# Designing a minibinder against NADH-quinone oxidoreductase subunit C

The target is subunit C of NADH-quinone oxidoreductase from Thermofilum. Its site spans a set of strands, a neighboring helical patch and loops near the C-terminus.

Target sequence: MEAREVLRSLEAEGVLSGLRQLRPRRWSAAVEPGNIRRLAERMGSLKAHFSALTCIDLGDRFELIYHFDLEGELVNVSTLVPKALPALPSIADIHPPADFYEREVAEMFGVKFEGAPRSGRLLLPEDWPPGEYPLRRW

Starting binder, 91 residues: DYEYAGHFLSMALYVLLKLSGDDEDFTKEYFEILIEQLERRIEALIKLIEYNKKSKKGSKELRKFLEKELKDTKEVYKKLKKAYEKFLKNQ

The two are predicted to dock like this:
């Protein structure tokens, strides 16, 4: 099945929005926070590989970008999280490699991943002050 | 101690993809946000590498991971700054 057809199907059912092909084998889309687990489940059933999770502090909110590889097609799916209540559901139970990136984002930006399988320090020392997130603006 | 193998902090990769794509959301403000985020990441990586060298909790695997991330982040930061200067000239 062609990746384009799969991605358009995800958009048609409302899992993705704003689907664009940026260039050959590279895609951009958005996902609502409430659809993140559904997206992760659909990608898992399609045998897509979770590659990485990026977090960017936009000032008033975080942008999180889920990077998937669907049969050689790179798919970047963005979601926005309010900085005042920075929480998303974990997808590490569906895509185990996400655990590393969720922990990195949690430590560096203070985003909570609900249902995450592990807690504790990954990159920051155990005595790092609570509430100090190195990559937050201001 | 295999925990860090095959992983990377994806900010640098994302910035590279943004610079090479036809992303219509690339504004002056977004450039400046990305620049500041990479500067903070560089500072954080330097601090974490130094902590790792001095701490008995430090590991060679983590230090090697952080040093590679620092090198890659600096390379991407240089490219981003150059692209931003070009963007400003074309405004």
């Amino acid at each position: 099945m062609e990746a384009r057809e799969v991605l358009r199907s995800l958009e048609a059912e409302g899992v993705l929005s704003g689907l664009r092909q940026l260039r050959p084998r590279r895609w951009s889309a958005a996902v609502e926070p409430g659809n993140i687990r559904r997206l992760a489940e659909r990608m898992g059933s399609l045998k897509a590989h979770f590659s990485a999770l990026t977090c960017i502090d936009l000032g008033d909110r975080f942008e999180l970008i889920y990077h998937f590889d669907l049969e050689g097609e790179l798919v970047n799916v963005s979601t926005l999280v309010p900085k005042a209540l920075p929480a998303l559901p974990s997808i590490a139970d569906i895509h185990p490699p996400a655990d590393f990136y969720e922990r990195e984002v949690a430590e560096m930006f203070g985003v909570k991943f609900e249902g995450a399988p592990r807690s504790g320090r990954l990159l920051l020392p155990e005595d790092w002050p609570p509430g100090e997130y190195p990559l937050r603006r201001w | 101690d295999y925990e860090y193998a095959g992983h990377f902090l994806s900010m640098a990769l994302y910035v590279l993809l943004k610079l090479s794509g036809d992303d219509e959301d690339f504004t002056k403000e977004y450039f400046e946000i990305l620049i500041e985020q990479l500067e903070r990441r560089i500072e954080a990586l330097i601090k974490l590498i130094e902590y790792n060298k001095k701490s008995k909790k430090g590991s060679k695997e983590l230090r090697k991971f952080l040093e590679k991330e620092l090198k890659d982040t600096k390379e991407v930061y240089k490219k981003l700054k150059k692209a931003y200067e070009k963007f400003l000239k074309n405004q």

All structures and binding outcomes here are computed predictions, not measurements. Each variant is made from the best design so far, the incumbent, and compared with it. Numbered positions belong to the binder, while names such as T54 denote target residues.

## Along the first two helices

The first variant swaps S to D at position 10 and L to N at position 48. The serine hydrogen-bonds to target L53 and T54, and the leucine rests against L124. Predicted binding is reduced. The binder shifts, the aspartate finds no steady partner, and the asparagine bonds to the L123 backbone. Losing either original contact could be responsible.

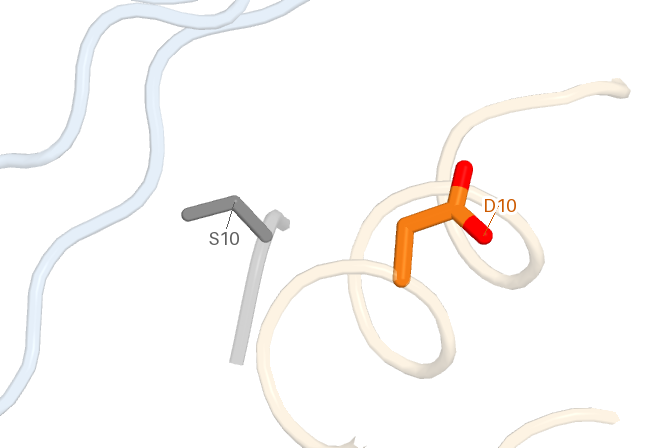
S to D at position 10, with the old binder overlaid on the new pose: old side chains are gray, new ones orange and target residues blue, though none is near enough to draw here. Here and below, any dashes link polar atoms that lie close in one sampled model; the text goes by what most predictions agree on, which may be fewer bonds.

Next come K to F at position 18, D to E at 23 and E to Y at 36. Only the original glutamate has a steady contact, a salt bridge with R137. Predicted binding is essentially unchanged. Tyrosine lies against R137 instead, and phenylalanine grazes R26, so the bridge seems dispensable.

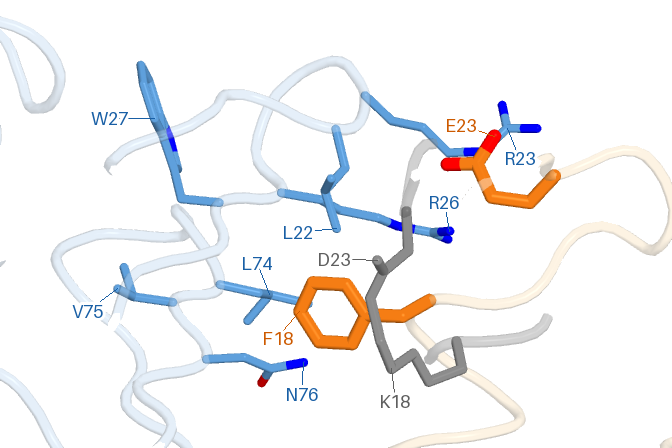
K to F at 18 and D to E at 23, overlaid near target R23, R26 and W27.

L to W at position 17 is paired with L to A at 34. The former leucine bonds to R26 through its backbone, and the latter contacts I56. This variant is predicted to bind worse. Tryptophan reaches L22, R26 and N76, but alanine loses I56, possibly leaving a hydrophobic gap.

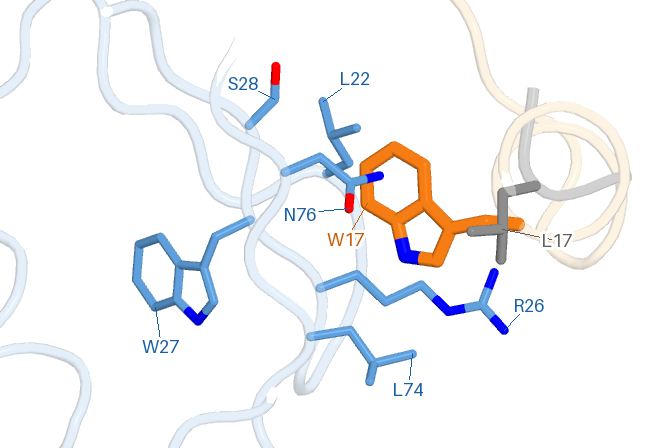
L to W at 17, beside target L22, R26 and N76.

Another variant swaps Y to V at position 14, S to E at 20 and I to Y at 33. The original tyrosine covers T54, I56, I65 and H67, the serine bonds to R26, and the isoleucine touches L58. Predicted binding falls sharply. Despite a salt bridge to R26 and new backbone bonds from position 33, valine retains only T54 and I56. Reduced coverage of the strands may contribute.

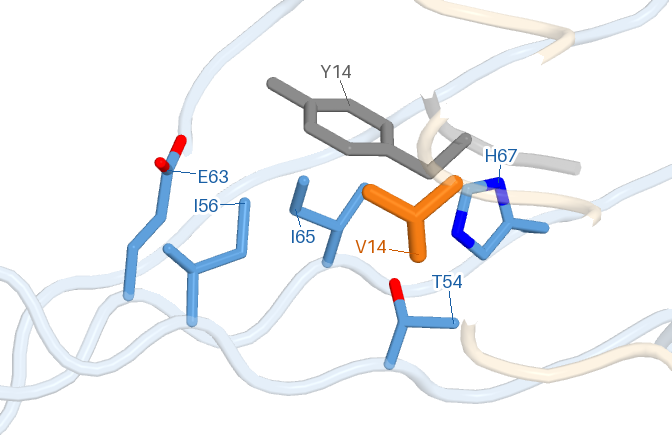
Y to V at 14, facing target T54, I56, I65 and H67.

## The helical patch and the flanking loops

E to D at position 3 accompanies L to F at 9 and E to D at 36. Position 3 has no steady partner, the leucine touches E104, and position 36 pairs with R137. Predicted binding holds about level. The shorter acid keeps its salt bridge, while phenylalanine loses E104 at no evident net cost.

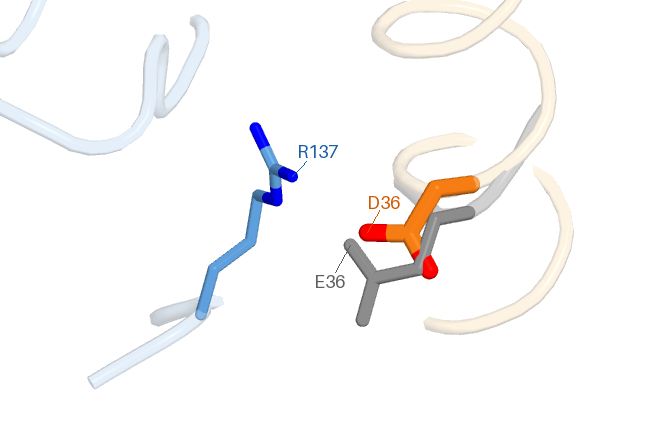
E to D at 36, next to target R137.

The next swaps are L to M at position 9, which touches E104, and L to E at 19, which has no steady contact. Predicted binding improves, and both swaps enter the incumbent. Flexible methionine still meets E104, while glutamate forms a salt bridge with R26 and a backbone bond to R23. An acid suits this basic edge, though neither swap is tested alone.

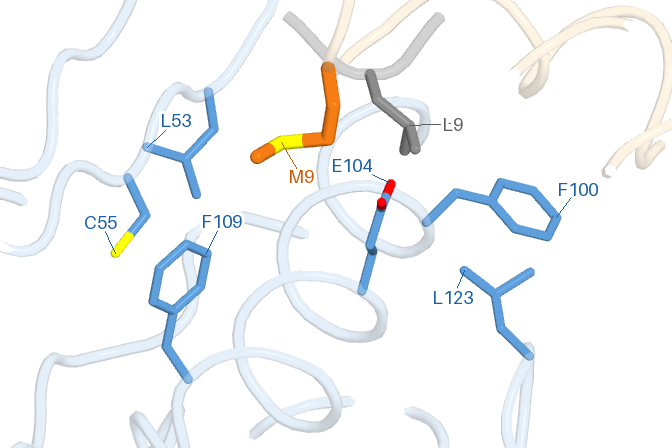
L to M at 9, among target F100, E104 and F109.

E to I at position 24, which lacks a steady partner, comes with L to V at 48, which contacts L124. The pair is predicted to bind worse. Valine touches both L124 and W128, and position 24 remains unengaged. Binder position 2 loses a bond to the L122 backbone, but the contacts offer no clear explanation.

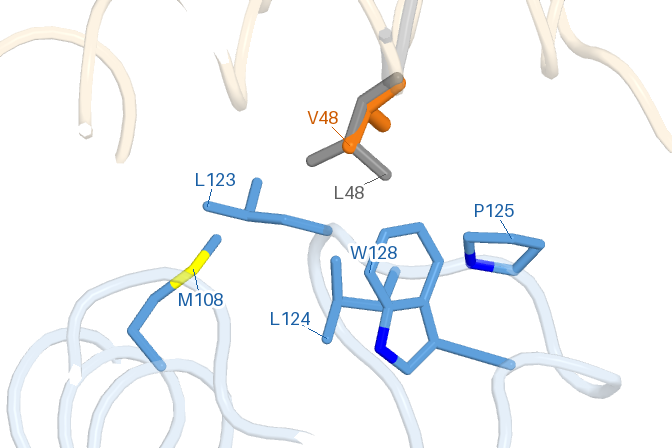
L to V at 48, near target L124 and W128.

The following variant swaps L to F at position 13, E to L at 19 and Y to R at 30. The leucine touches T54, the glutamate engages R23 and R26, and the tyrosine lies on I56 and L58 while bonding to E63. Predicted binding hardly moves. Phenylalanine reaches A52 and H67, and arginine pairs with E63. Position 19 loses its contacts, so they are either compensated or less important than they look.

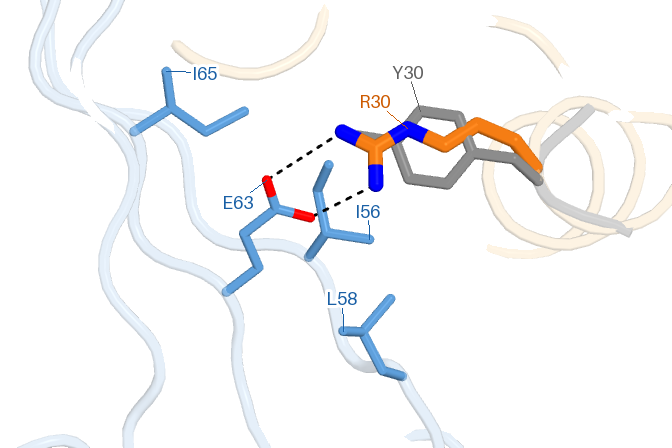
Y to R at 30, near target I56, L58 and E63.

Y to M at position 2 joins Y to F at 30 and R to E at 40. The tyrosines engage L122 and the I56, L58 and E63 cluster, respectively. The arginine lies along L135 to R137, close to the last residue's like charge. Predicted binding is greatly reduced. Glutamate pairs with R137, but the binder shifts and both former tyrosine positions disengage. One matched charge apparently cannot offset these losses.

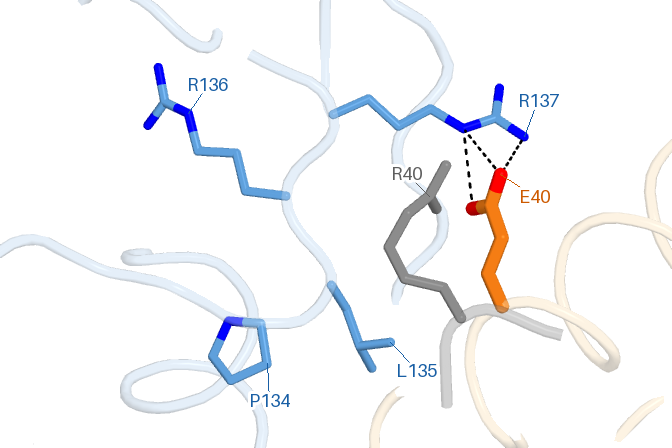
R to E at 40, beside target L135, R136 and R137.

## The center of the site and the strand edge

F to M at position 8, which contacts Y101 and E104, is combined with L to V at 34, which contacts I56. Predicted binding stays about the same. Methionine only brushes Y101, while valine keeps I56. Unlike alanine, valine seems large enough to fill this spot.

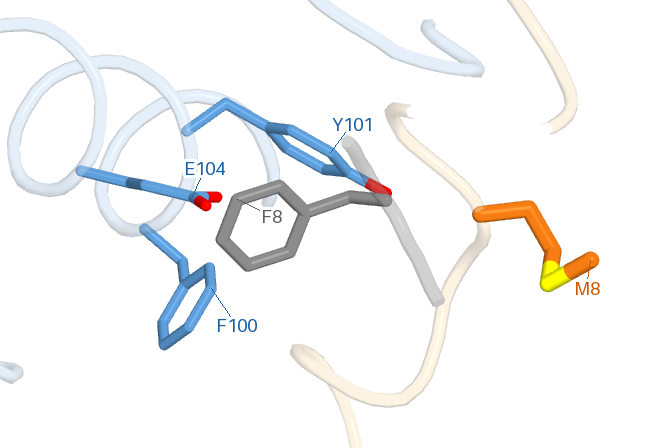
F to M at 8, near target F100, Y101 and E104.

The next variant swaps F to L at position 8, L to M at 16 and Q to W at 37. The phenylalanine meets Y101 and E104, and the leucine skims I56, I65 and N76. The glutamine touches F109 and bonds to the C55 and D57 backbone. The variant is predicted to bind much worse. Position 8 keeps Y101 and methionine rests on I65. Tryptophan contacts I56 and F109 but makes neither backbone bond, a plausible cause because glutamine's amide can both donate and accept hydrogen bonds.

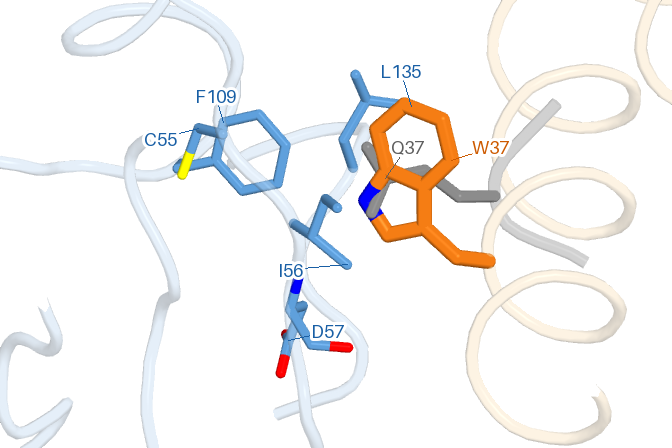
Q to W at 37, among target C55, I56, D57 and F109.

S to Y at position 20 comes with R to L at 41 and Y to R at 51. The serine grazes R23, the arginine pairs with E104 and touches L135, and the tyrosine contacts P125 and bonds to D127. Predicted binding is improved, and all three swaps join the incumbent. The new tyrosine lies against L22 and N76 and bonds to the W27 and L74 backbone, combining nonpolar contact with polar anchoring. Leucine keeps L135, while the new arginine pairs with D127 and leans on W128. Any of these may contribute.

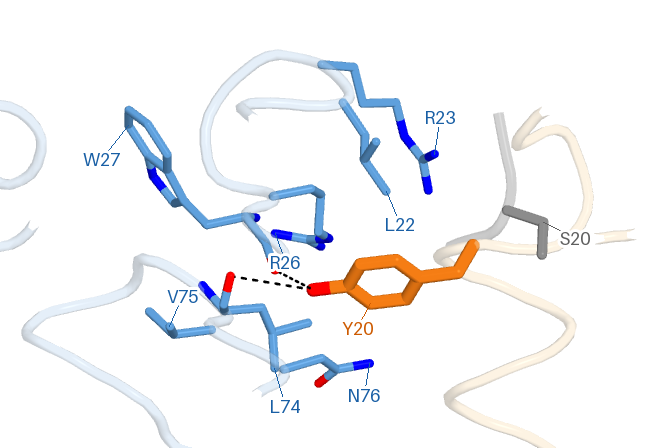
S to Y at 20, among target L22, W27, L74 and N76.

Y to E at position 4, now without a steady contact, is paired with F to I at 8, which touches F100, Y101, E104 and L123. There is little change in predicted binding. Glutamate finds no partner and isoleucine only skims F100 and E104, again suggesting that position 8 can do without a ring.

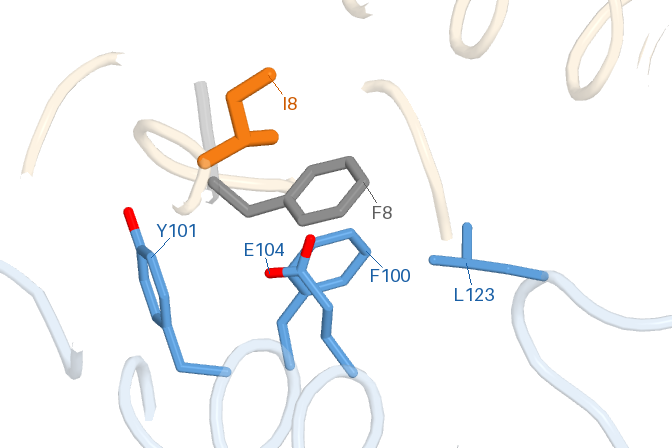
F to I at 8, near target F100, Y101, E104 and L123.

## The second helix and the C-terminal loops

Q to R at position 37 accompanies R to I at 40. The glutamine bonds to C55 and D57 and touches F109. The arginine runs along L135 to R137, bonding to the L135 backbone. Predicted binding drops steeply. Position 37 keeps only its C55 bond, and isoleucine touches L135 and R137 without a hydrogen bond. Lost backbone anchoring is a likely reason.

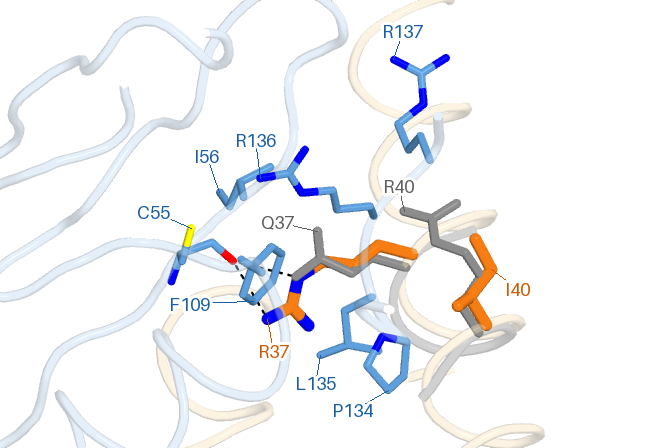
Q to R at 37 and R to I at 40, near target C55, F109, L135 and R137.

L to F at position 13, I to V at 33 and L to P at 34 replace residues touching T54, L58 and I56, respectively. This variant is predicted to bind far worse. Phenylalanine and valine make only glancing contacts, and proline makes no steady one. Phenylalanine was tolerated here earlier, so suspicion falls on the other swaps, especially proline, which disrupts helical hydrogen bonding.

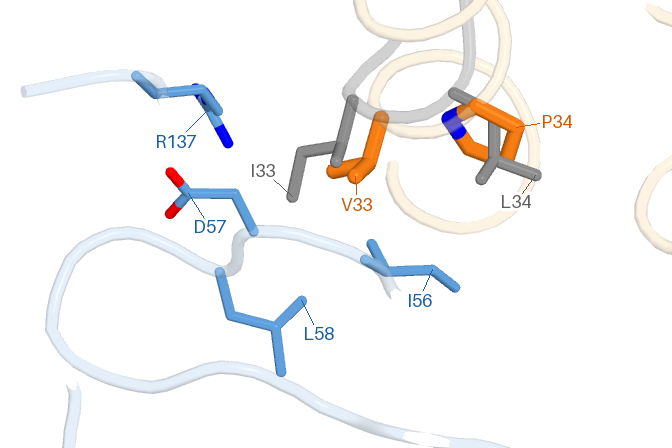
I to V at 33 and L to P at 34, near target I56, D57 and L58.

Y to M at position 2 returns with L to E at 48. The tyrosine contacts F100 and L122 and bonds to the L122 backbone, while the leucine sits against L124 and W128. Predicted binding is much reduced. Methionine again disengages, and glutamate only brushes L123, P125 and W128. Losing the ring and placing a charge on a nonpolar patch could both be costly.

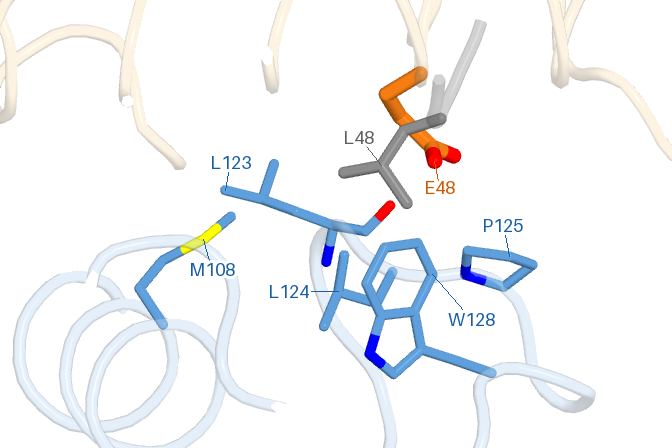
L to E at 48, near target L123, L124, P125 and W128.

## What the target asks of a binder

The best design carries methionine at position 9, glutamate at 19, tyrosine at 20, leucine at 41 and arginine at 51. It is predicted to bind far better than the starting design, and its modelled interface is confident.

Final sequence: DYEYAGHFMSMALYVLLKEYGDDEDFTKEYFEILIEQLERLIEALIKLIERNKKSKKGSKELRKFLEKELKDTKEVYKKLKKAYEKFLKNQ

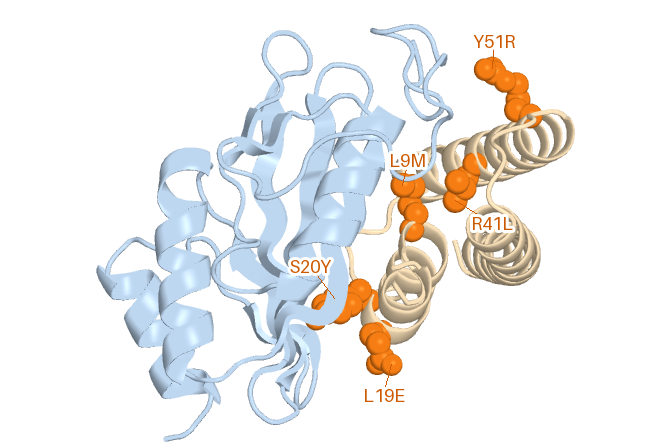
The final complex, with the target pale blue, the binder pale orange and side chains that differ from the start as orange spheres.

Because swaps come in groups, the lessons for single positions are inferences. The predictions favor side chains that hydrogen-bond to the target's backbone: tyrosine at positions 2 and 20, glutamine at 37 and arginine at 40. They also favor nonpolar cover, with leucine or valine at 34 against I56, leucine at 48 against L124 and W128, and methionine at 9 and leucine at 41 against L135. Glutamate at 19 and arginine at 51 complement R26 and D127, though the former appears replaceable. Positions 8 and 36 tolerate some variety.

The predictions argue against alanine or proline at 34, a shorter or polar residue at 48, shrinking the tyrosine at 14, and giving up backbone hydrogen bonds for extra bulk or a single salt bridge.